The target was the excisionase-like domain-containing protein from Burkholderiales.

Target sequence: MECRYCHRQKVAAMSAVLPQKMPRLVPIAEWAKIVFGEHAPCGNTLRRWTHEGRISPQPKRVGNNYFVPPSAEYRGD

Starting nanobody, numbered sequentially along the chain: QVQLQESGGGLVMTGGSLRLSCAVSGRTSSVAVIAWFRQAPGKEREFVSGMVWVVGRTYSADSVKDRFTISRDKTKNTVYLQMNSLKPEDTAVYYCAAGTRFTPLTVRLVEAYKYWGQGTQVTVSS

The predicted pose of the binder on its target:
């Protein structure tokens, strides 16, 4: 059985050395505000768009909410 | 396949107005964004105004934002460009273009648009 503690220490040391772009996810409502501003649709519409595949990359479901990168794009059918 | 057909171009005096129309047909559910571009002789095609298909967000080039308004008729799949206070420098072929993907960062870019109409000539005389 491998020691997770020893593996974690090595990974932590590497992370301190390397600058990273860390993709962040935002709630789909925040994404909609970024993309559509004051024209952002309601949560029911955003959920429907998610089910219809209109948001790329596909939103990740966490509990009762969906999350996307801020750079996600809106697509037609 | 999406098809676009422009109409409404013509000759108009400085200070006048025109309304261009773009009829959108074919697989219109695939459209995410519609925009107008224009090309004057010897120049590159430039962004004029655009509209997100499913919501009312619009974009306009700074040179026209106080004079041109983009709109749509949801019942006819038609997009309009109302051009007011026309100037000779607005003389160009105006193109309607459609894209299947939309972000605010790419809306002004020619390469974001997959489908193009044939263009309609607008000539503004002194």
């Amino acid at each position: 059985m491998e020691c997770r503690y020893c593996h974690r220490q090595k990974v932590a040391a590497m992370s301190a050395v390397l600058p990273q772009k860390m993709p962040r996810l935002v709630p789909i409502a925040e994404w909609a505000k970024i993309v559509f501003g004051e024209h952002a649709p309601c949560g029911n519409t955003l959920r429907r768009w998610t089910h219809e595949g209109r948001i790329s990359p596909q939103p990740k479901r966490v509990g009762n909410n969906y999350f996307v990168p801020p750079s996600a794009e809106y697509r037609g059918d | 396949q999406v098809q676009l057909q422009e109409s409404g171009g013509g000759l108009v005096m400085t200070g006048g107005s025109l309304r261009l129309s773009c009829a959108v047909s074919g697989r219109t559910s695939s459209v995410a964004v519609i925009a107008w571009f224009r090309q004057a002789p010897g120049k590159e095609r430039e962004f004029v105004s655009g509209m997100v298909w499913v919501v009312g967000r619009t974009y306009s080039a700074d040179s026209v934002k106080d004079r041109f308004t983009i709109s749509r008729d949801k019942t006819k799949n038609t997009v309009y460009l109302q051009m007011n206070s026309l100037k000779p420098e607005d003389t160009a072929v105006y193109y309607c273009a459609a894209g299947t993907r939309f972000t605010p960062l790419t809306v002004r870019l020619v390469e974001a648009y997959k489908y193009w109409g044939q263009g309609t000539q607008v000539t503004v005389s002194s």

All structures and binding outcomes below were predicted by computer rather than measured.

## Mutant 1: R57Y

In the binder's CDR2, Arg57 hydrogen-bonded to the backbone of target Val35 and lay against Val35, Phe36 and His39. R57Y was likely a large setback, and the starting design remained the current lead. No reliable bound structure emerged. A rigid ring probably could not reach the backbone as the long, flexible arginine had.

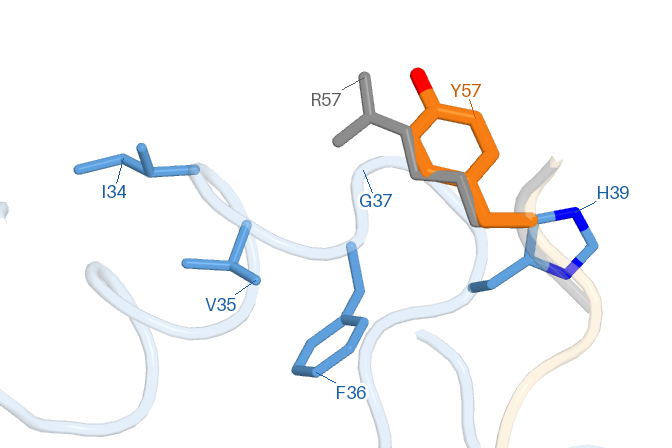
R57Y near target Val35, Phe36 and His39, with the old side chain gray, the new one orange and the target blue. Throughout, dashed lines are the polar contacts of just the one model drawn; a bond that most other predictions lack is treated as absent in the text.

## Mutant 2: Y59W

Binder Tyr59, also in CDR2, only grazed target Val35. With Y59W, predicted binding rose, and this mutant became the current lead. Tryptophan made no closer contact, leaving the gain without a clear explanation. Elsewhere, binder Ala32 picked up target Arg75, and binder Phe102 traded packing on target Phe36 for Tyr74.

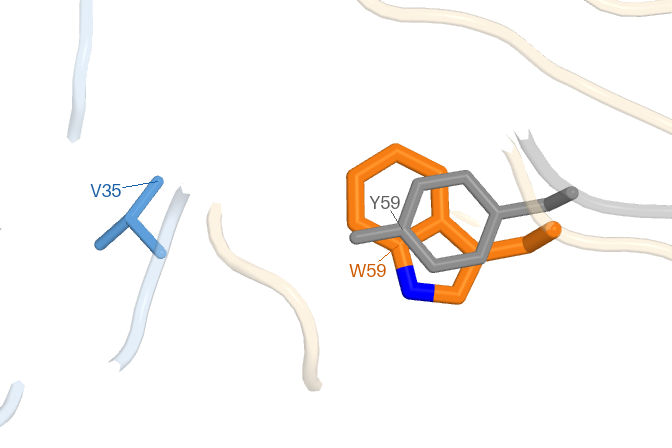
Y59W beside target Val35.

## Mutant 3: V52Y

Val52 of CDR2 rested on target Phe36. V52Y showed a large loss in computed affinity and was discarded. Tyrosine reached target Val35 as well, but binder Ser29 lost its backbone hydrogen bond to target Asp77, and Ala32 left target Arg75. The larger ring may have shifted the binder out of register.

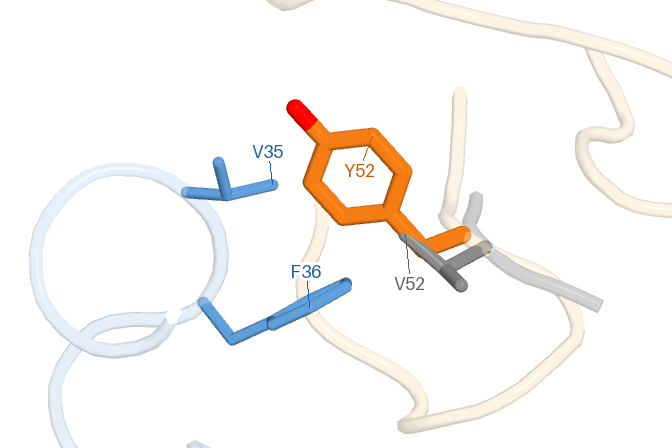
V52Y with target Val35 and Phe36.

## Mutant 4: S29G+A32V+V52F

In CDR1, Ser29 shared a backbone hydrogen bond with target Asp77, and Ala32 packed against target Tyr74 and Arg75; Val52 sat on target Phe36. Carrying S29G+A32V+V52F, the binder was expected to fall far short of the current lead, which was kept. Gly29 retained the backbone bond, Val32 lost Arg75, and Phe52 added Tyr74, against which binder Phe102 no longer packed. Crowding around Tyr74 was plausible, but this mutant alone could not single out a cause.

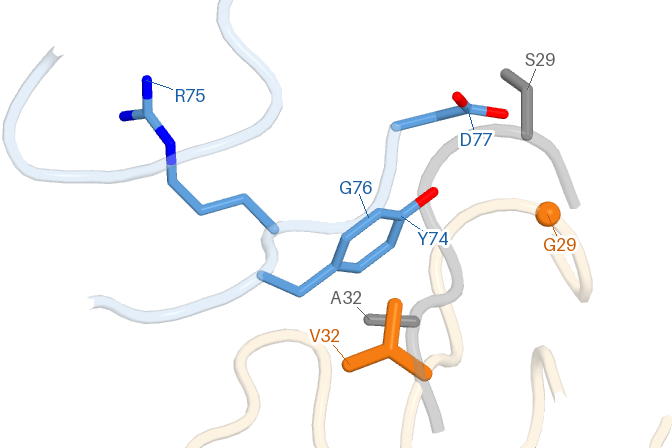
A32V and S29G near target Tyr74, Arg75, Gly76 and Asp77.

## Mutant 5: V52F

Here the only change was at binder Val52, the neighbor of target Phe36. Against the current lead, V52F was predicted to be far worse and was rejected. Phenylalanine spread across target Phe36, Trp49 and Tyr74, while binder Ser29 and Arg57 lost hydrogen bonds to the backbones of target Asp77 and Ile34, respectively. This change could by itself account for the preceding loss. Since tyrosine had also fared badly, bulk seemed to be the problem, with or without a hydroxyl.

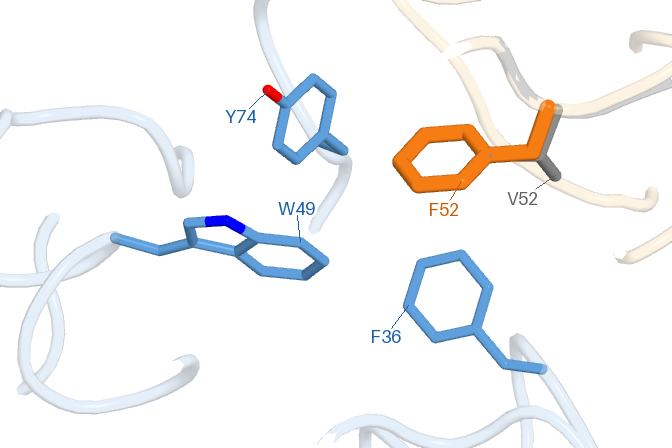
V52F among target Phe36, Trp49 and Tyr74.

## Mutant 6: V31L

Val31 in CDR1 made only glancing contact with target Gly76. V31L was likely a wash, so the current lead stood. Leucine remained just as peripheral, and contacts gained and lost by other binder residues around target Arg75 and Asp77 apparently balanced out.

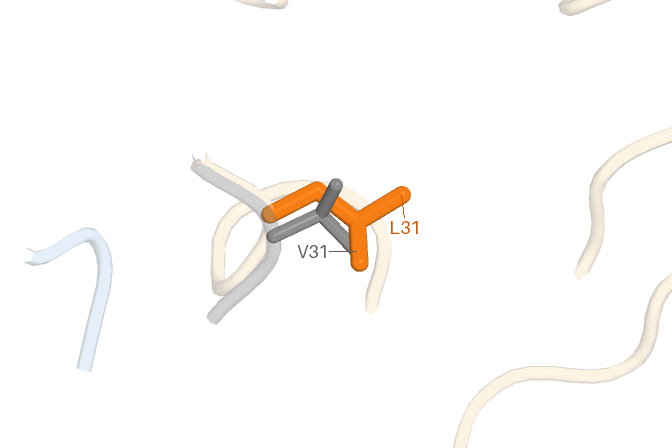
V31L, with no target residue close enough to be drawn.

## Mutant 7: A32W

The small methyl side chain of binder Ala32 nestled against target Tyr74 and Arg75. When A32W was tried, modelled binding dropped sharply, and the change was abandoned. The complex could not be placed with confidence. CDR1 probably approached the target too closely here to admit an indole ring.

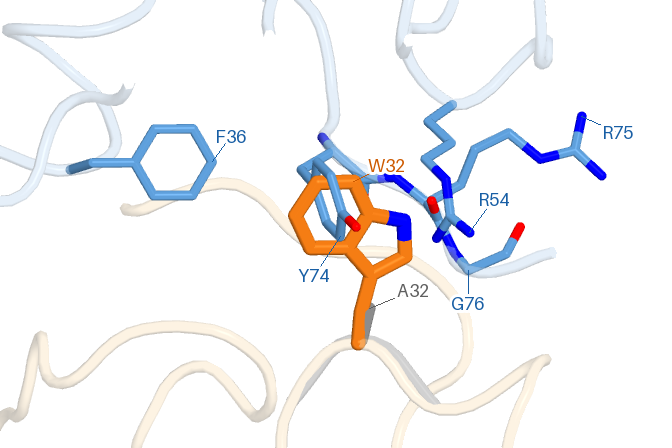
A32W laid onto the earlier design's pose, near target Tyr74, Arg75 and Gly76.

## Mutant 8: F102Y

In CDR3, Phe102 packed against target Val35 and Tyr74 and formed a backbone-to-backbone hydrogen bond with Tyr74. F102Y brought a gain in predicted affinity and became the current lead, with Trp59 retained. Tyrosine kept that bond, packed against target Val35 and Phe36, and added a hydrogen bond to the Val35 backbone. Its hydroxyl probably supplied a polar anchor while the ring continued to cover a hydrophobic surface.

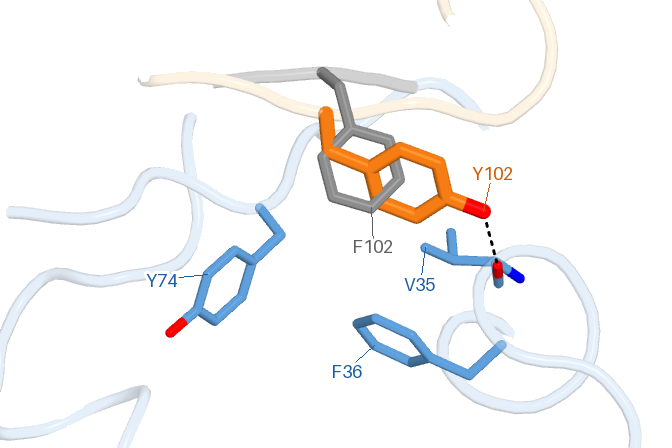
F102Y with target Val35, Phe36 and Tyr74.

## Mutant 9: P104N

Pro104 of CDR3 leaned on target Val35. With P104N included, the binder was expected to track the current lead closely, and proline was kept. Asparagine touched target Ile34 as well as Val35, and binder Leu105 reached target Ser71. These added contacts seemed to be worth little, and proline's rigidity appeared dispensable.

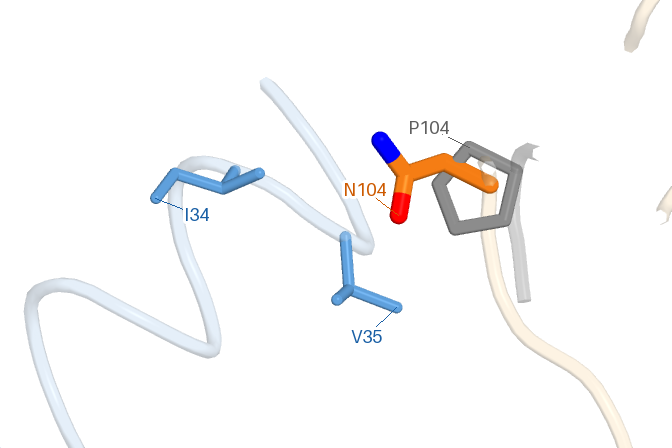
P104N beside target Ile34 and Val35.

## Mutant 10: R101H

Arg101 in CDR3 formed a salt bridge with target Glu73 and packed against both Glu73 and the like-charged Arg75. Compared with the current lead, R101H was computed to be worse and was set aside. Histidine preserved the packing and hydrogen-bonded to target Glu73 and Asp77, with no salt bridge. Its ring may have sat awkwardly among these charged residues, though the contacts did not establish the cause.

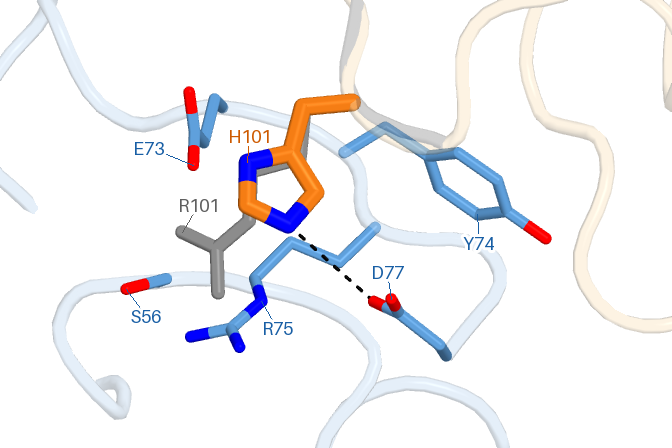
R101H near target Glu73, Arg75 and Asp77.

## Mutant 11: G56Y+R108P+V110P

Gly56 of CDR2 just brushed target His39, while Arg108 and Val110 of CDR3 had no lasting contact with the target. G56Y+R108P+V110P was likely neutral and was not carried forward. Tyr56 settled against His39, but binder Arg57 stopped packing on target Val35 and His39, and neither proline engaged the target. One contact may simply have replaced others, although the individual effects could not be separated.

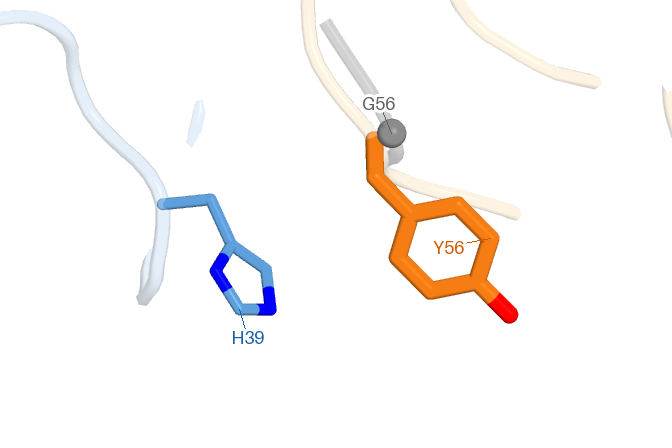
G56Y beside target His39.

## Mutant 12: V55F

Val55 in CDR2 lay against target Phe36 and His39. With V55F, predicted binding fell steeply, so valine stayed. Phenylalanine kept both partners and extended to target Pro41 and Trp49, and no lost contact accounted for the result. As at binder position 52, a ring may have strained a site that suited a compact side chain.

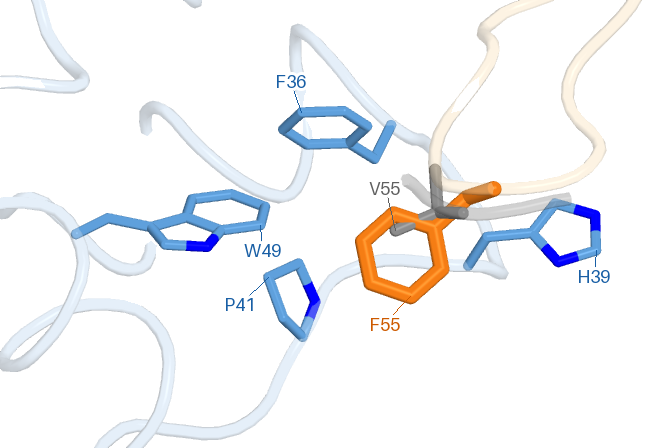
V55F among target Phe36, His39, Pro41 and Trp49.

## Mutant 13: Y102K

Binder Tyr102 covered target Val35 and Phe36 and hydrogen-bonded to the backbones of Val35 and Tyr74. Y102K suffered a large loss in computed affinity and was dropped. No dependable binding arrangement was found. Lysine removed the ring common to phenylalanine and tyrosine and probably forced a charge onto a hydrophobic patch.

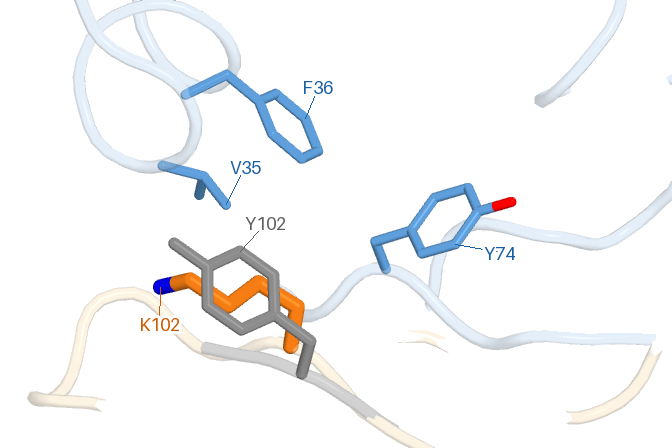
Y102K near target Val35, Phe36 and Tyr74.

## Mutant 14: S29A

In the current lead, binder Ser29 only skimmed target Arg54, Gly76 and Asp77. A binder carrying S29A was expected to perform about equally, and serine was retained. Alanine still grazed Arg54 and Gly76, suggesting that the hydroxyl contributed little at this edge of the interface.

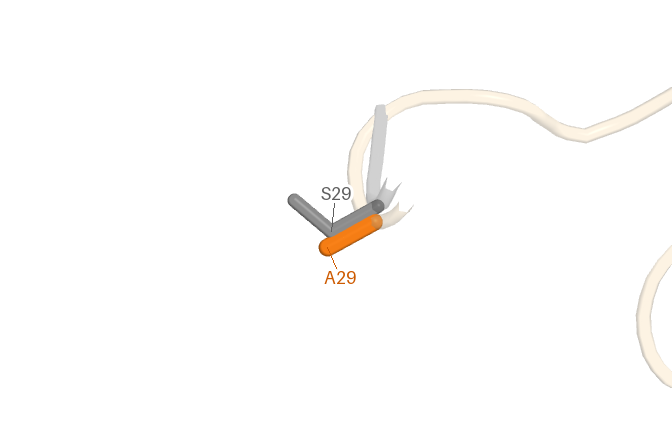
S29A, with no target residue near enough to be shown.

## Mutant 15: R101G

Binder Arg101 still paired with target Glu73 and lay alongside target Arg75. Relative to the current lead, R101G was predicted to be equivalent and was not adopted. Glycine had almost no contact, but binder Arg27 and Ser29 engaged target Asp77, and Ala32 regained Arg75. These contacts, and relief from repulsion by Arg75, may have offset the missing salt bridge. Loss of that bridge was therefore unlikely to be the whole explanation for histidine's poorer result.

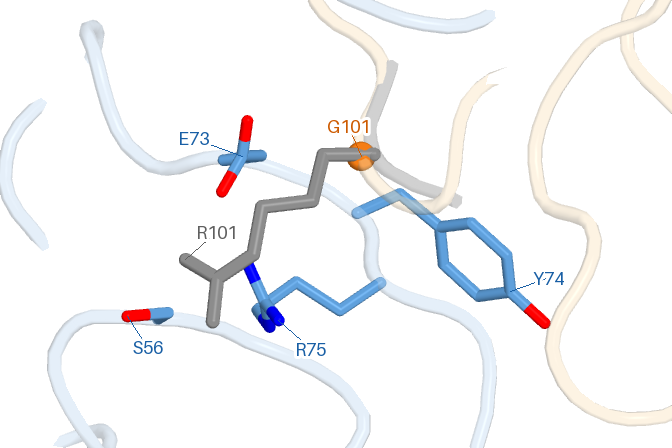
R101G near target Glu73, Tyr74 and Arg75.

## Mutant 16: G56Y+W59Y+A112S

Binder Gly56 lightly touched target His39, whereas Trp59 and the CDR3 residue Ala112 made no persistent contact. G56Y+W59Y+A112S was likely an improvement and became the current lead, keeping Tyr102 and restoring the original Tyr59. Tyr56 packed against His39 as binder Arg57 withdrew from it, and binder Val55 reached target Pro41. Tyr59 grazed target Val35, while Ser112 stayed clear. The new packing may have helped, but G56Y had also appeared in a neutral combination, so no single change could be credited.

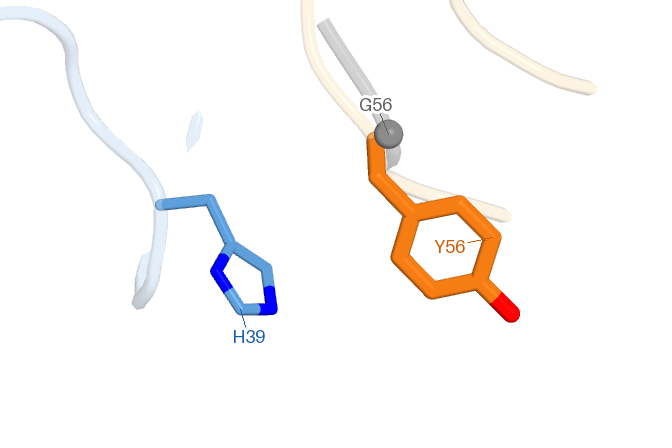
G56Y with target His39.

## Mutant 17: S30T

Ser30 in CDR1 lay at the fringe of target Gly76 and Asp77. With S30T, modelled binding held steady, and the current lead was unchanged. Threonine made the same faint contacts, so its extra methyl group apparently found nothing to pack against.

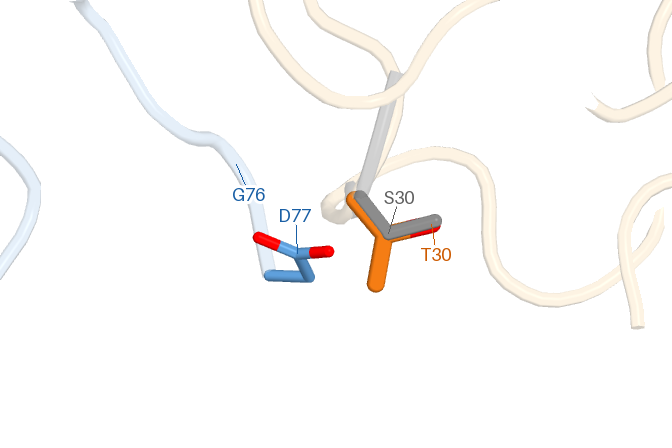
S30T near target Gly76 and Asp77.

## The final design and the target's preferences

The best design was mutant 16, which differed from the start by G56Y+F102Y+A112S. It was predicted to bind far better than the start, with a confidently modelled interface.

Final sequence: QVQLQESGGGLVMTGGSLRLSCAVSGRTSSVAVIAWFRQAPGKEREFVSGMVWVVYRTYSADSVKDRFTISRDKTKNTVYLQMNSLKPEDTAVYYCAAGTRYTPLTVRLVESYKYWGQGTQVTVSS

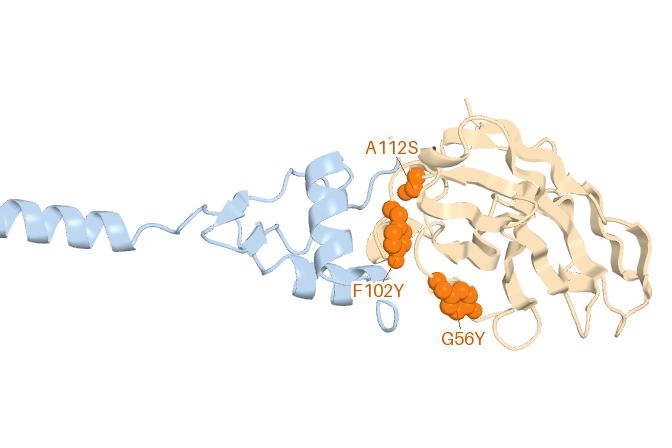
The final complex, with the target pale blue, the binder pale orange and the side chains that differ from the start as orange spheres.

The predictions favored a binder that covered the target's hydrophobic patch of Val35, Phe36, Trp49 and Tyr74 while hydrogen-bonding to the nearby backbone. Binder position 102 called for an aromatic ring, preferably tyrosine, and position 57 favored arginine, which reached the backbones of target Ile34 and Val35. Small or compact nonpolar side chains suited binder Ala32, Val52 and Val55. Binder Val54 on target Trp49 and Tyr74, Thr100 on Gly76 and Asp77, and Thr103 on Glu73 also supported the interface but were never varied.

The margins were more forgiving. Binder positions 29, 30, 31 and 104 tolerated the replacements tried, position 56 accommodated tyrosine against target His39, and position 101 accepted arginine or glycine. The predictions weighed against large rings at binder positions 32, 52 and 55, tyrosine at 57, histidine at 101 and lysine at 102. Throughout, a side chain's fit appeared to matter more than how many target residues it touched.